# Editing an antibody Fv against a Kocuria palustris S-layer homology domain-containing protein

Target sequence: GWSDGTFRPNENIHRDAMAAVAYRMAGSPAYTPPRVSPYRDVAPGSQFYKEITWARSQGLLTGWADGTFRPTADIDRNATAALLYRMSGSPAYTA

Starting Fv, with heavy (H:) and light (L:) chains each numbered sequentially: VH: QVQLKESGPGLVAPSQSLSITCTVSGFSLTDRGVHWVRQPPGKGLEWLGIIFGDGFKYYDSALMSRLSISKDNSKSQVFLKMNSLQSTDTAMYYCASSDSGLYQEFHYWGQGTLVTVSA VL: DVLMTQTPLSLPVSLGDQASISCRSSQILGLFDRESELEWYLQKPGQSPKLLIYKVSNRASGVPDRFSGSGSGTDFTLKISGVEAEDLGVYYCFQSSELPLTFGGGTQLEIK

Predicted starting complex, target first:
């Protein structure tokens, strides 16, 4: 996937992969994920669990009020750009 | 027509457990979540947790070690249990629901039941 | 967890005035092509809360046109044009975008 933080303009990104990109852009900070998942569709042993729960803790990627994160849902290009802009221009987020 | 009604013990001693029943009508508990909300006297509303139609549960972070929500779908009853009561748990307790399983906009509220925690 | 901060805590008004109540969330509501799930409730004295506004700006059934909601991101506003005596009570904002769900601290609307 996106382990080096690069964006491939011609591909949609799953929400779980975007969490991993955001985590790396933040400098892969030390973070201990919660033992109990905050999301009914993301188990603690699943791929990107740490990154997803980290992104939630930072308010970067949030779930729905039905308790889901929707890890395999696609993020369109406008939403991806908005996240990247938010991270690059926000005082709360410095990599 | 949707209705919710809470039934609780009234007065409870500290360190004991609280048990409250929410009886619902006008929808199936398998279709929508039921939320618990409390309000200490003179203070604001506090969301406590939800049990979803499929039985998945989620609790307020500060209270999750003391809370349990369960239900009996066939009796249309949702139960709140809270352990290790303190005087600060004195509050009006409400159950509430949305008009869908997807969004959690509380279109329907019970009348509430007052629980007083006092020695 | 999302912290919801309401201002002011108390809002005295004369009948007929416009009232404006602010709600700020500790994180953006509505990222990634999502609707913000931000509600407003009114609790009149001695009553259960009642839904006024859902999804930022939609009036619930039976709610008069004088109530309007607006906002995005982290900043949300409830406005009441031409305050009436029946509007007295405590107003709560509520985010239903992310579990755990959280209320604001409340704003008490008082008639002078």
């Amino acid at each position: 996937g996106w382990s080096d933080g690069t964006f491939r303009p011609n591909e949609n990104i799953h929400r779980d992969a975007m969490a991993a990109v955001a985590y790396r852009m933040a400098g892969s900070p030390a973070y201990t994920p919660p033992r109990v998942s905050p999301y009914r569709d993301v188990a603690p042993g699943s791929q990107f669990y740490k990154e997803i729960t980290w992104a939630r803790s930072q308010g970067l990627l949030t779930g729905w009020a039905d308790g889901t994160f929707r890890p395999t849902a696609d993020i369109d290009r406008n939403a991806t750009a908005a996240l990247l802009y938010r991270m690059s221009g926000s005082p709360a987020y410095t990599a | 027509q949707v209705q919710l009604k809470e039934s609780g013990p009234g007065l409870v001693a500290p360190s004991q457990s609280l048990s409250i029943t929410c009886t619902v009508s006008g929808f199936s508990l398998t279709d929508r979540g039921v939320h618990w909300v409390r309000q200490p006297p003179g203070k604001g509303l506090e969301w406590l947790g939800i049990i979803f139609g499929d039985g998945f549960k989620y609790y307020d972070s500060a209270l999750m070690s003391r809370l349990s929500i369960s239900k009996d779908n066939s009796k249309s009853q949702v139960f709140l249990k809270m352990n290790s009561l303190q005087s600060t748990d004195t509050a009006m307790y409400y159950c509430a629901s949305s008009d869908s399983g997807l969004y959690q906009e509380f279109h329907y509220w019970g009348q509430g039941t007052l629980v007083t925690v006092s020695a | 967890d999302v912290l919801m901060t309401q201002t002011p805590l108390s809002l005295p008004v004369s009948l007929g005035d416009q009232a404006s109540i602010s709600c700020r969330s500790s994180q953006i509501l509505g990222l990634f092509d999502r609707e913000s799930e931000l509600e407003w409730y009114l609790q009149k004295p001695g009553q259960s809360p009642k839904l006024l506004i859902y999804k930022v700006s939609n009036r619930a059934s039976g709610v008069p046109d004088r109530f309007s909601g607006s906002g995005s991101g982290t900043d949300f506003t409830l406005k009441i044009s031409g305050v009436e005596a029946e509007d007295l009570g405590v107003y709560y904002c509520f985010q239903s975008s992310e579990l755990p769900l959280t209320f604001g601290g409340g704003t008490q609307l008082e008639i002078k």

All structures and binding outcomes here were computed, and none was measured in an assay.

## Variant 1: H:Y58R + L:S96K + L:L101Y

H:Y58 lay in CDR-H2, and L:S96 and L:L101 in CDR-L3. Their contacts were unknown because the starting design, the first reference, could not be placed reliably on the target. The predicted outcome was a loss of binding. The variant had no dependable pose either, so contacts offered no explanation.

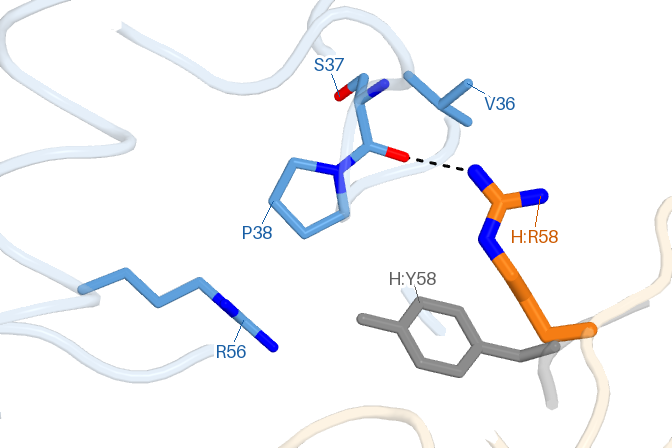
H:Y58R with target V36, S37, P38 and R56, showing the old side chain in gray, the new in orange and the target in blue. Throughout, dashed lines are the polar contacts of just the one model drawn; the text follows the consensus of the predictions, so the two can differ.

## Variant 2: L:I28L

L:I28, in CDR-L1, likewise had no assignable partner. With L:I28L, predicted recognition of the target was about the same. The pose stayed uncertain after this exchange of hydrophobic isomers, and the starting design remained the reference.

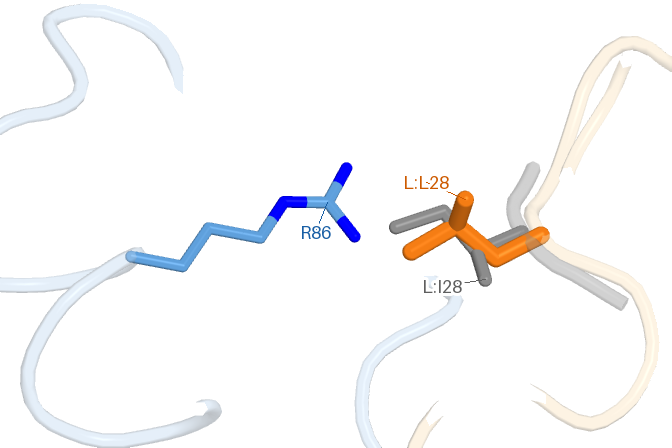
L:I28L with target R86.

## Variant 3: H:F56W

H:F56 sat in CDR-H2, its contacts also unresolved. Put simply, H:F56W was predicted to make the Fv stick more tightly. A credible pose emerged, with H:W56 against target loop residues R40 and G67. The larger indole probably offered more surface to the arginine side chain and the exposed glycine backbone. This became the reference.

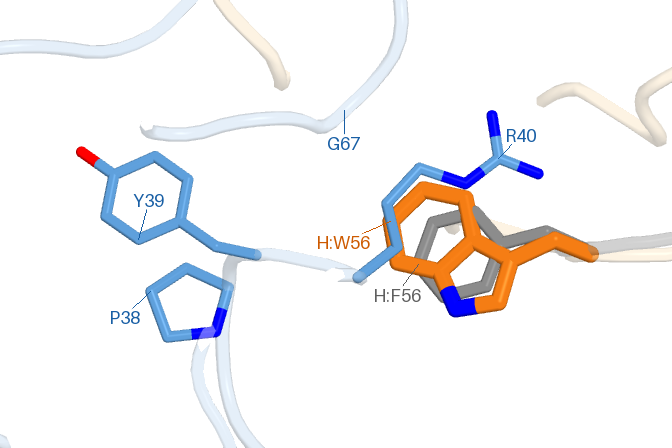
H:F56W with target P38, Y39, R40 and G67.

## Variant 4: H:W56L + L:L31P + L:R34D

H:W56 rested on target R40 and G67. In CDR-L1, L:L31 lay against target L61 and T62, while L:R34 hydrogen-bonded to T62 and the G63 backbone and leaned on W64. The variant was a far weaker predicted binder than the reference and had no reliable pose. Losing the indole, constraining the loop with proline or reversing a charge could each have contributed.

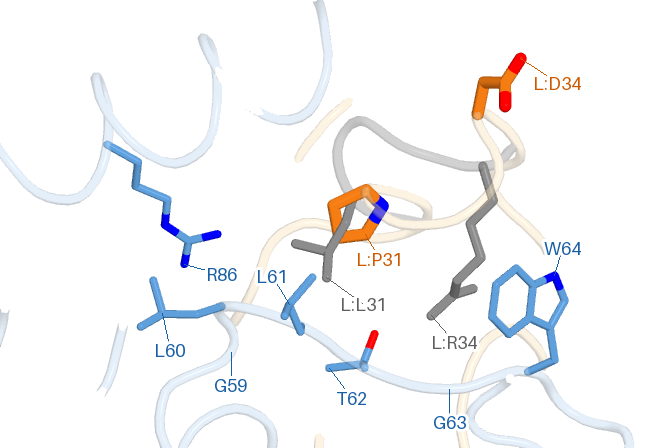
L:L31P + L:R34D, overlaid on the reference pose, with target G59 through W64 and R86.

## Variant 5: H:F52V + L:D33I + L:R34F

H:F52, in CDR-H2, packed against target D66. L:D33 formed a salt bridge with target R15, and L:R34 held the T62 to W64 stretch. When these edits went in, predicted affinity fell sharply, and the Fv could no longer be placed with confidence. The hydrophobic CDR-L1 replacements could supply neither the salt bridge nor side-chain hydrogen bonds, though the smaller H:V52 may also have mattered.

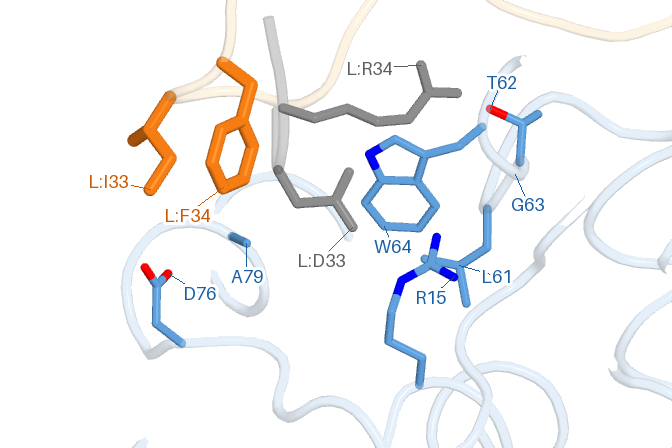
L:D33I + L:R34F, overlaid on the reference pose, with target R15 and L61 through W64.

## Variant 6: L:E98Q

L:E98, in CDR-L3, lay against target T62. Modelled engagement of the target strengthened. L:Q98 kept that packing and added a hydrogen bond to T62. An amide can donate as well as accept hydrogen bonds and is less costly to bury than a carboxylate, which plausibly suited this neutral partner. The edit was carried forward.

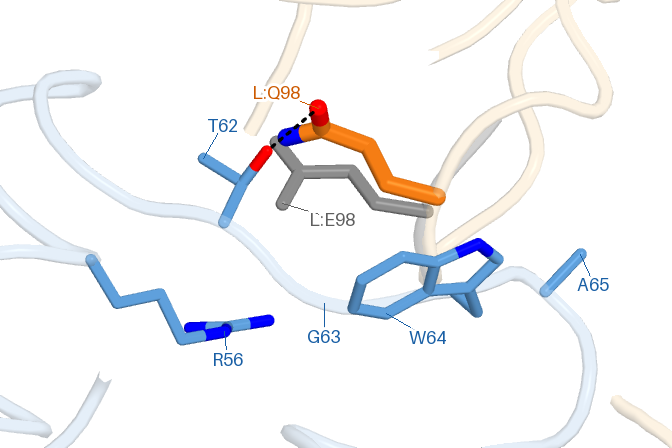
L:E98Q with target R56 and T62 through A65.

## Variant 7: L:R34H + L:S97G + L:L101M

L:R34 hydrogen-bonded to target T62 and the T62 and G63 backbone and packed on W64, although it sat near the like-charged R15. In CDR-L3, L:S97 made a backbone-to-backbone hydrogen bond with target A65, which L:L101 only grazed. The computed outcome was a loss of binding.

L:H34 kept the backbone bonds and W64 packing, but lost the other T62 bond along with the charge repulsion. L:G97 retained its bond, L:M101 and H:F52 packed against A65, and L:F32 reached target I75. The missing bond or glycine's flexibility may have outweighed the added packing.

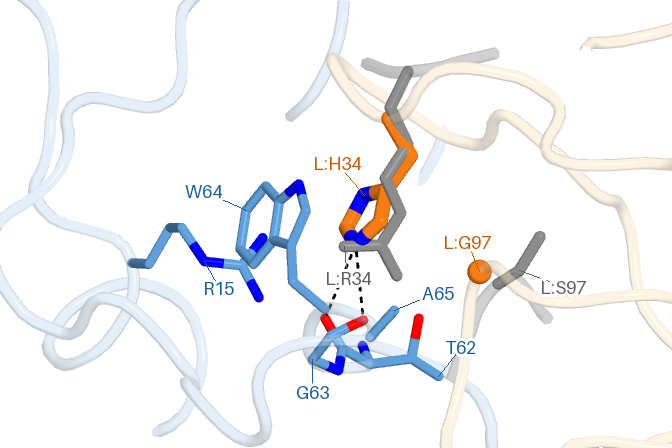
L:R34H + L:S97G with target R15 and T62 through A65.

## Variant 8: H:D54Y + L:S97K + L:P100L

H:D54, in CDR-H2, formed a salt bridge with target R40. L:S97 bonded to the A65 backbone, and L:P100, also in CDR-L3, brushed target R56. In this variant, predicted recognition was much poorer, with no trustworthy pose. Removing the acid opposite R40 was one plausible cause, inseparable from the changes to CDR-L3.

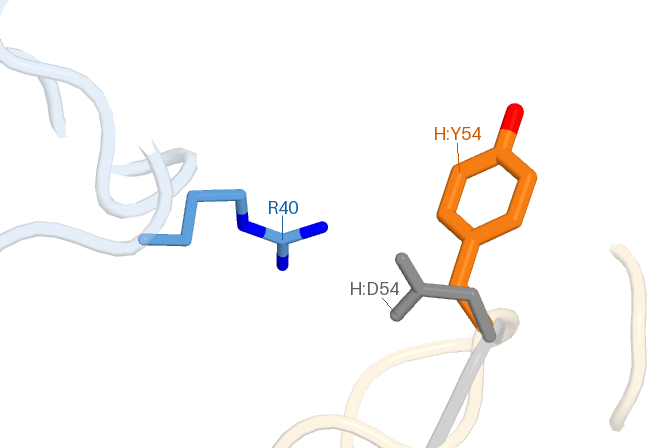
H:D54Y, overlaid on the reference pose, with target R40.

## Variant 9: H:D54P + L:S96I + L:S97D

H:D54 paired with target R40, while L:S96 skimmed A65 and L:S97 bonded to its backbone. Together, the edits were predicted to make the Fv stick far less tightly. No pose could be trusted. Proline could not replace the salt bridge, but L:S97 had again changed alongside H:D54, leaving the cause ambiguous.

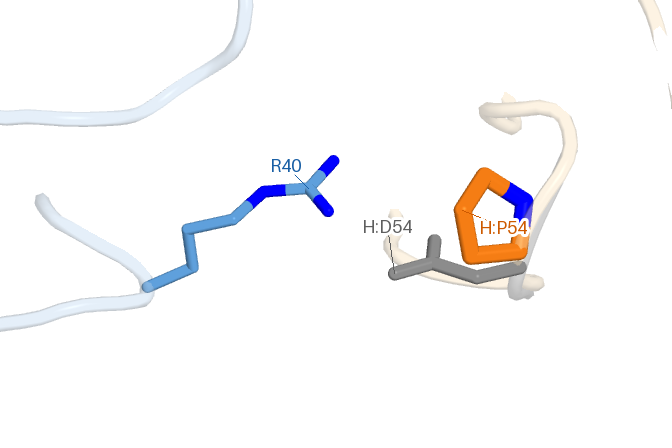
H:D54P, overlaid on the reference pose, with target R40.

## Variant 10: H:Q104M + L:D33Q + L:L99V

H:Q104, in CDR-H3, and L:L99, in CDR-L3, both packed against target A65, and the L:L99 backbone hydrogen-bonded to target R56. L:D33 paired with R15. This variant was a much weaker modelled binder than the reference, and its placement was uncertain. Neutral glutamine could not preserve the charge pair, and altered packing around A65 may have added to the loss.

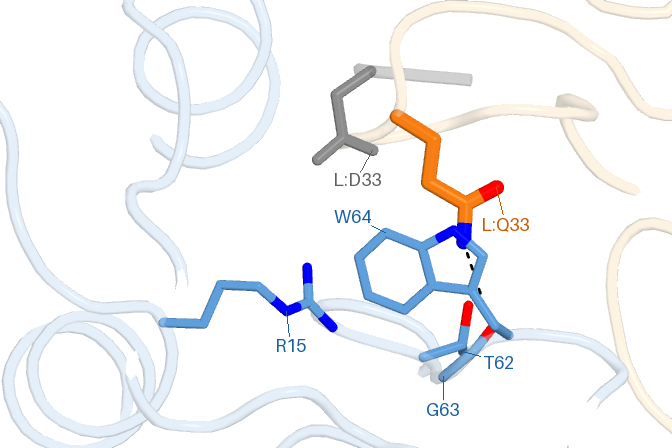
L:D33Q with target R15 and T62 through W64.

## Variant 11: H:E105A + H:H107D + L:L31N

H:E105 and H:H107, in CDR-H3, had no persistent target contacts. L:L31 made only glancing contact with target G59, L60, L61 and R86. With these edits in place, predicted affinity rose. L:N31 packed against T62 and hydrogen-bonded to its backbone, while neither new heavy-chain residue touched the target steadily. A small amide seemed well suited to exposed loop backbone, although indirect CDR-H3 effects could not be excluded. All three edits entered the reference.

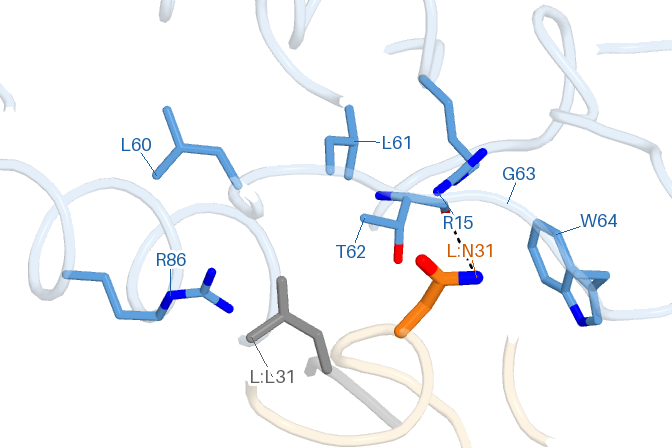
L:L31N with target R15, L60 through W64 and R86.

## Variant 12: L:R34I

In this reference, L:R34 showed only packing against target W64. Computed engagement by the L:R34I variant waned. L:I34 still packed on W64, so the contacts did not explain the loss. Arginine's reach and hydrogen-bonding capacity, seen in earlier poses, may have mattered, and the reference kept it.

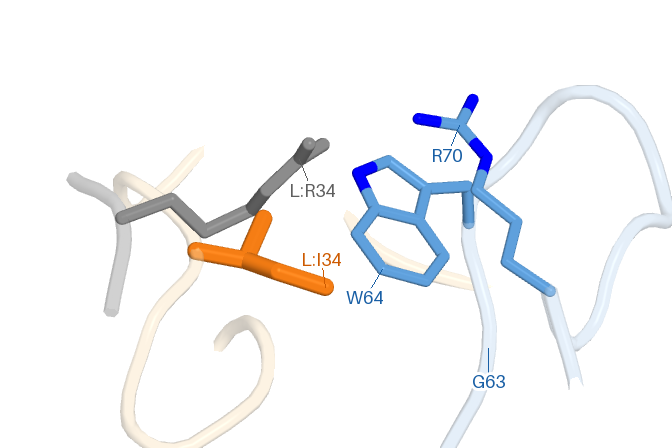
L:R34I with target G63, W64 and R70.

## Variant 13: H:D54T + L:F32Y + L:S96Y

H:D54 paired with target R40, and L:S96 lightly touched A65. L:F32, in CDR-L1, rested on the target helix at A79, A82, L83 and R86. The predicted outcome was a large loss of binding, leaving no reliable pose. The missing salt bridge, a hydroxyl on a largely nonpolar patch, or added bulk in CDR-L3 could each have been responsible.

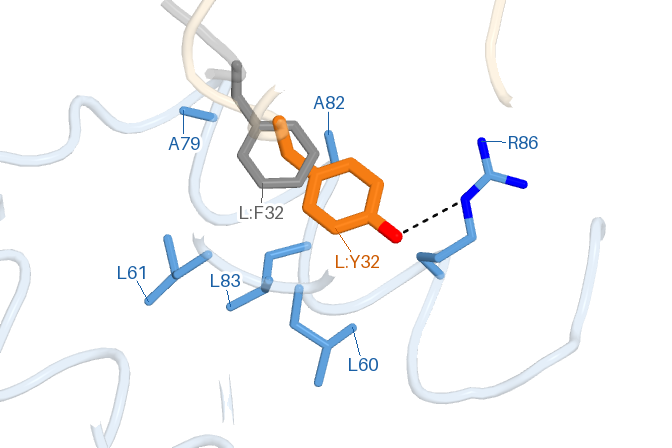
L:F32Y with target L60, L61, A79, A82, L83 and R86.

## Variant 14: L:S97F

L:S97 made its backbone hydrogen bond with target A65. With L:S97F, predicted recognition was far poorer. That bond disappeared, and L:F97 merely grazed T62 through A65. L:N31 lost its bond to the T62 backbone and gained one to R86, while L:F32 picked up target L61. The bulky ring probably prevented the close approach that backbone pairing required.

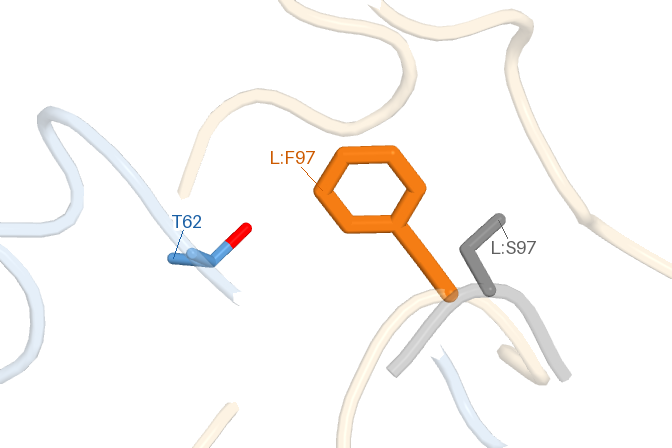
L:S97F with target T62.

## Variant 15: H:Y58S + L:I28D + L:F32V

H:Y58 hydrogen-bonded to target R56, L:I28 lay against R86, and L:F32 covered A79, A82, L83 and R86. Put simply, these edits were predicted to make the Fv stick more tightly. L:D28 formed a salt bridge with R86, and the L:N31 backbone gained a hydrogen bond to the same arginine. L:V32 still packed on A79, A82 and L83, while H:S58 had no lasting contact. The smaller valine may have freed R86 for polar partners, though no edit was tested alone. All three were kept.

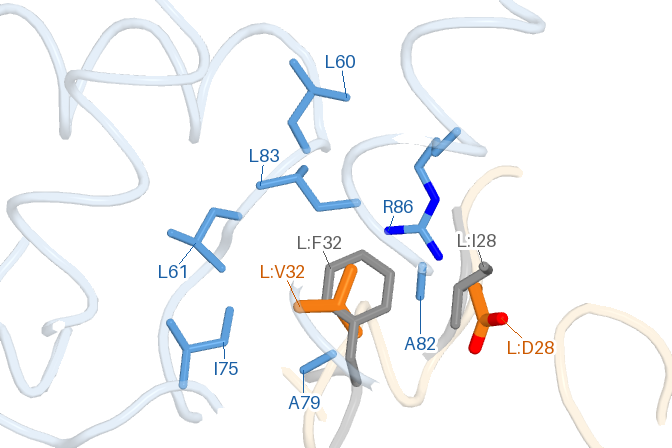
L:I28D + L:F32V with target A79, A82, L83 and R86.

## The resulting design

Variant 15 was the best overall, with a confidently modelled interface and far better predicted binding than the start. It carried H:F56W + H:Y58S + H:E105A + H:H107D + L:I28D + L:L31N + L:F32V + L:E98Q.

Final sequence: VH: QVQLKESGPGLVAPSQSLSITCTVSGFSLTDRGVHWVRQPPGKGLEWLGIIFGDGWKSYDSALMSRLSISKDNSKSQVFLKMNSLQSTDTAMYYCASSDSGLYQAFDYWGQGTLVTVSA VL: DVLMTQTPLSLPVSLGDQASISCRSSQDLGNVDRESELEWYLQKPGQSPKLLIYKVSNRASGVPDRFSGSGSGTDFTLKISGVEAEDLGVYYCFQSSQLPLTFGGGTQLEIK

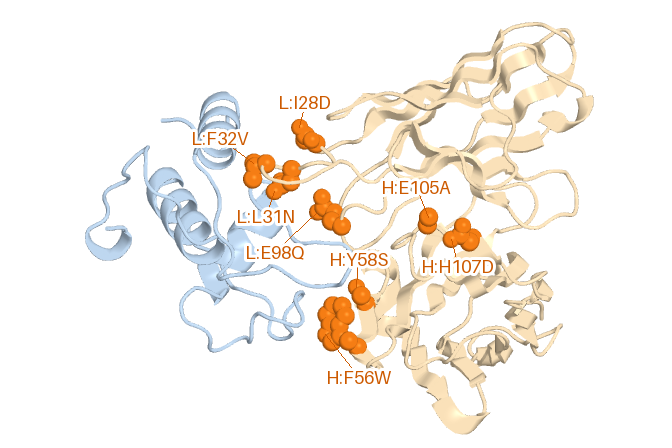
The final complex, with the target in pale blue, the Fv in pale orange and side chains differing from the start as orange spheres.

## What the predictions favored

The favored design met the target's arginines with acids: H:D54 at R40, L:D33 at R15 and L:D28 at R86. Every variant that replaced H:D54 or L:D33 had much weaker predicted binding, though always with other edits present.

Packing called for a broad aromatic at H:56, where tryptophan covered target P38, Y39, R40 and G67, beside H:F52 on R40 and D66. A compact hydrophobe, L:V32, sufficed for the helix at A79, A82 and L83.

The target loop from G59 to A65 favored hydrogen-bonding partners. L:N31 bonded to the backbone of G59, L60 and T62, and L:Q98 supplied a neutral amide against T62. L:R34 bonded to T62 and G63 and packed on W64, and no variant replacing it did as well, despite its closeness to R15. Small L:S97 paired with the A65 backbone, while L:L99 packed on A65 and bonded to R56 through its own backbone.

The predictions argued most directly against bulk at L:97 and a branched hydrophobe at L:34, and more tentatively against removing the acids or the tryptophan.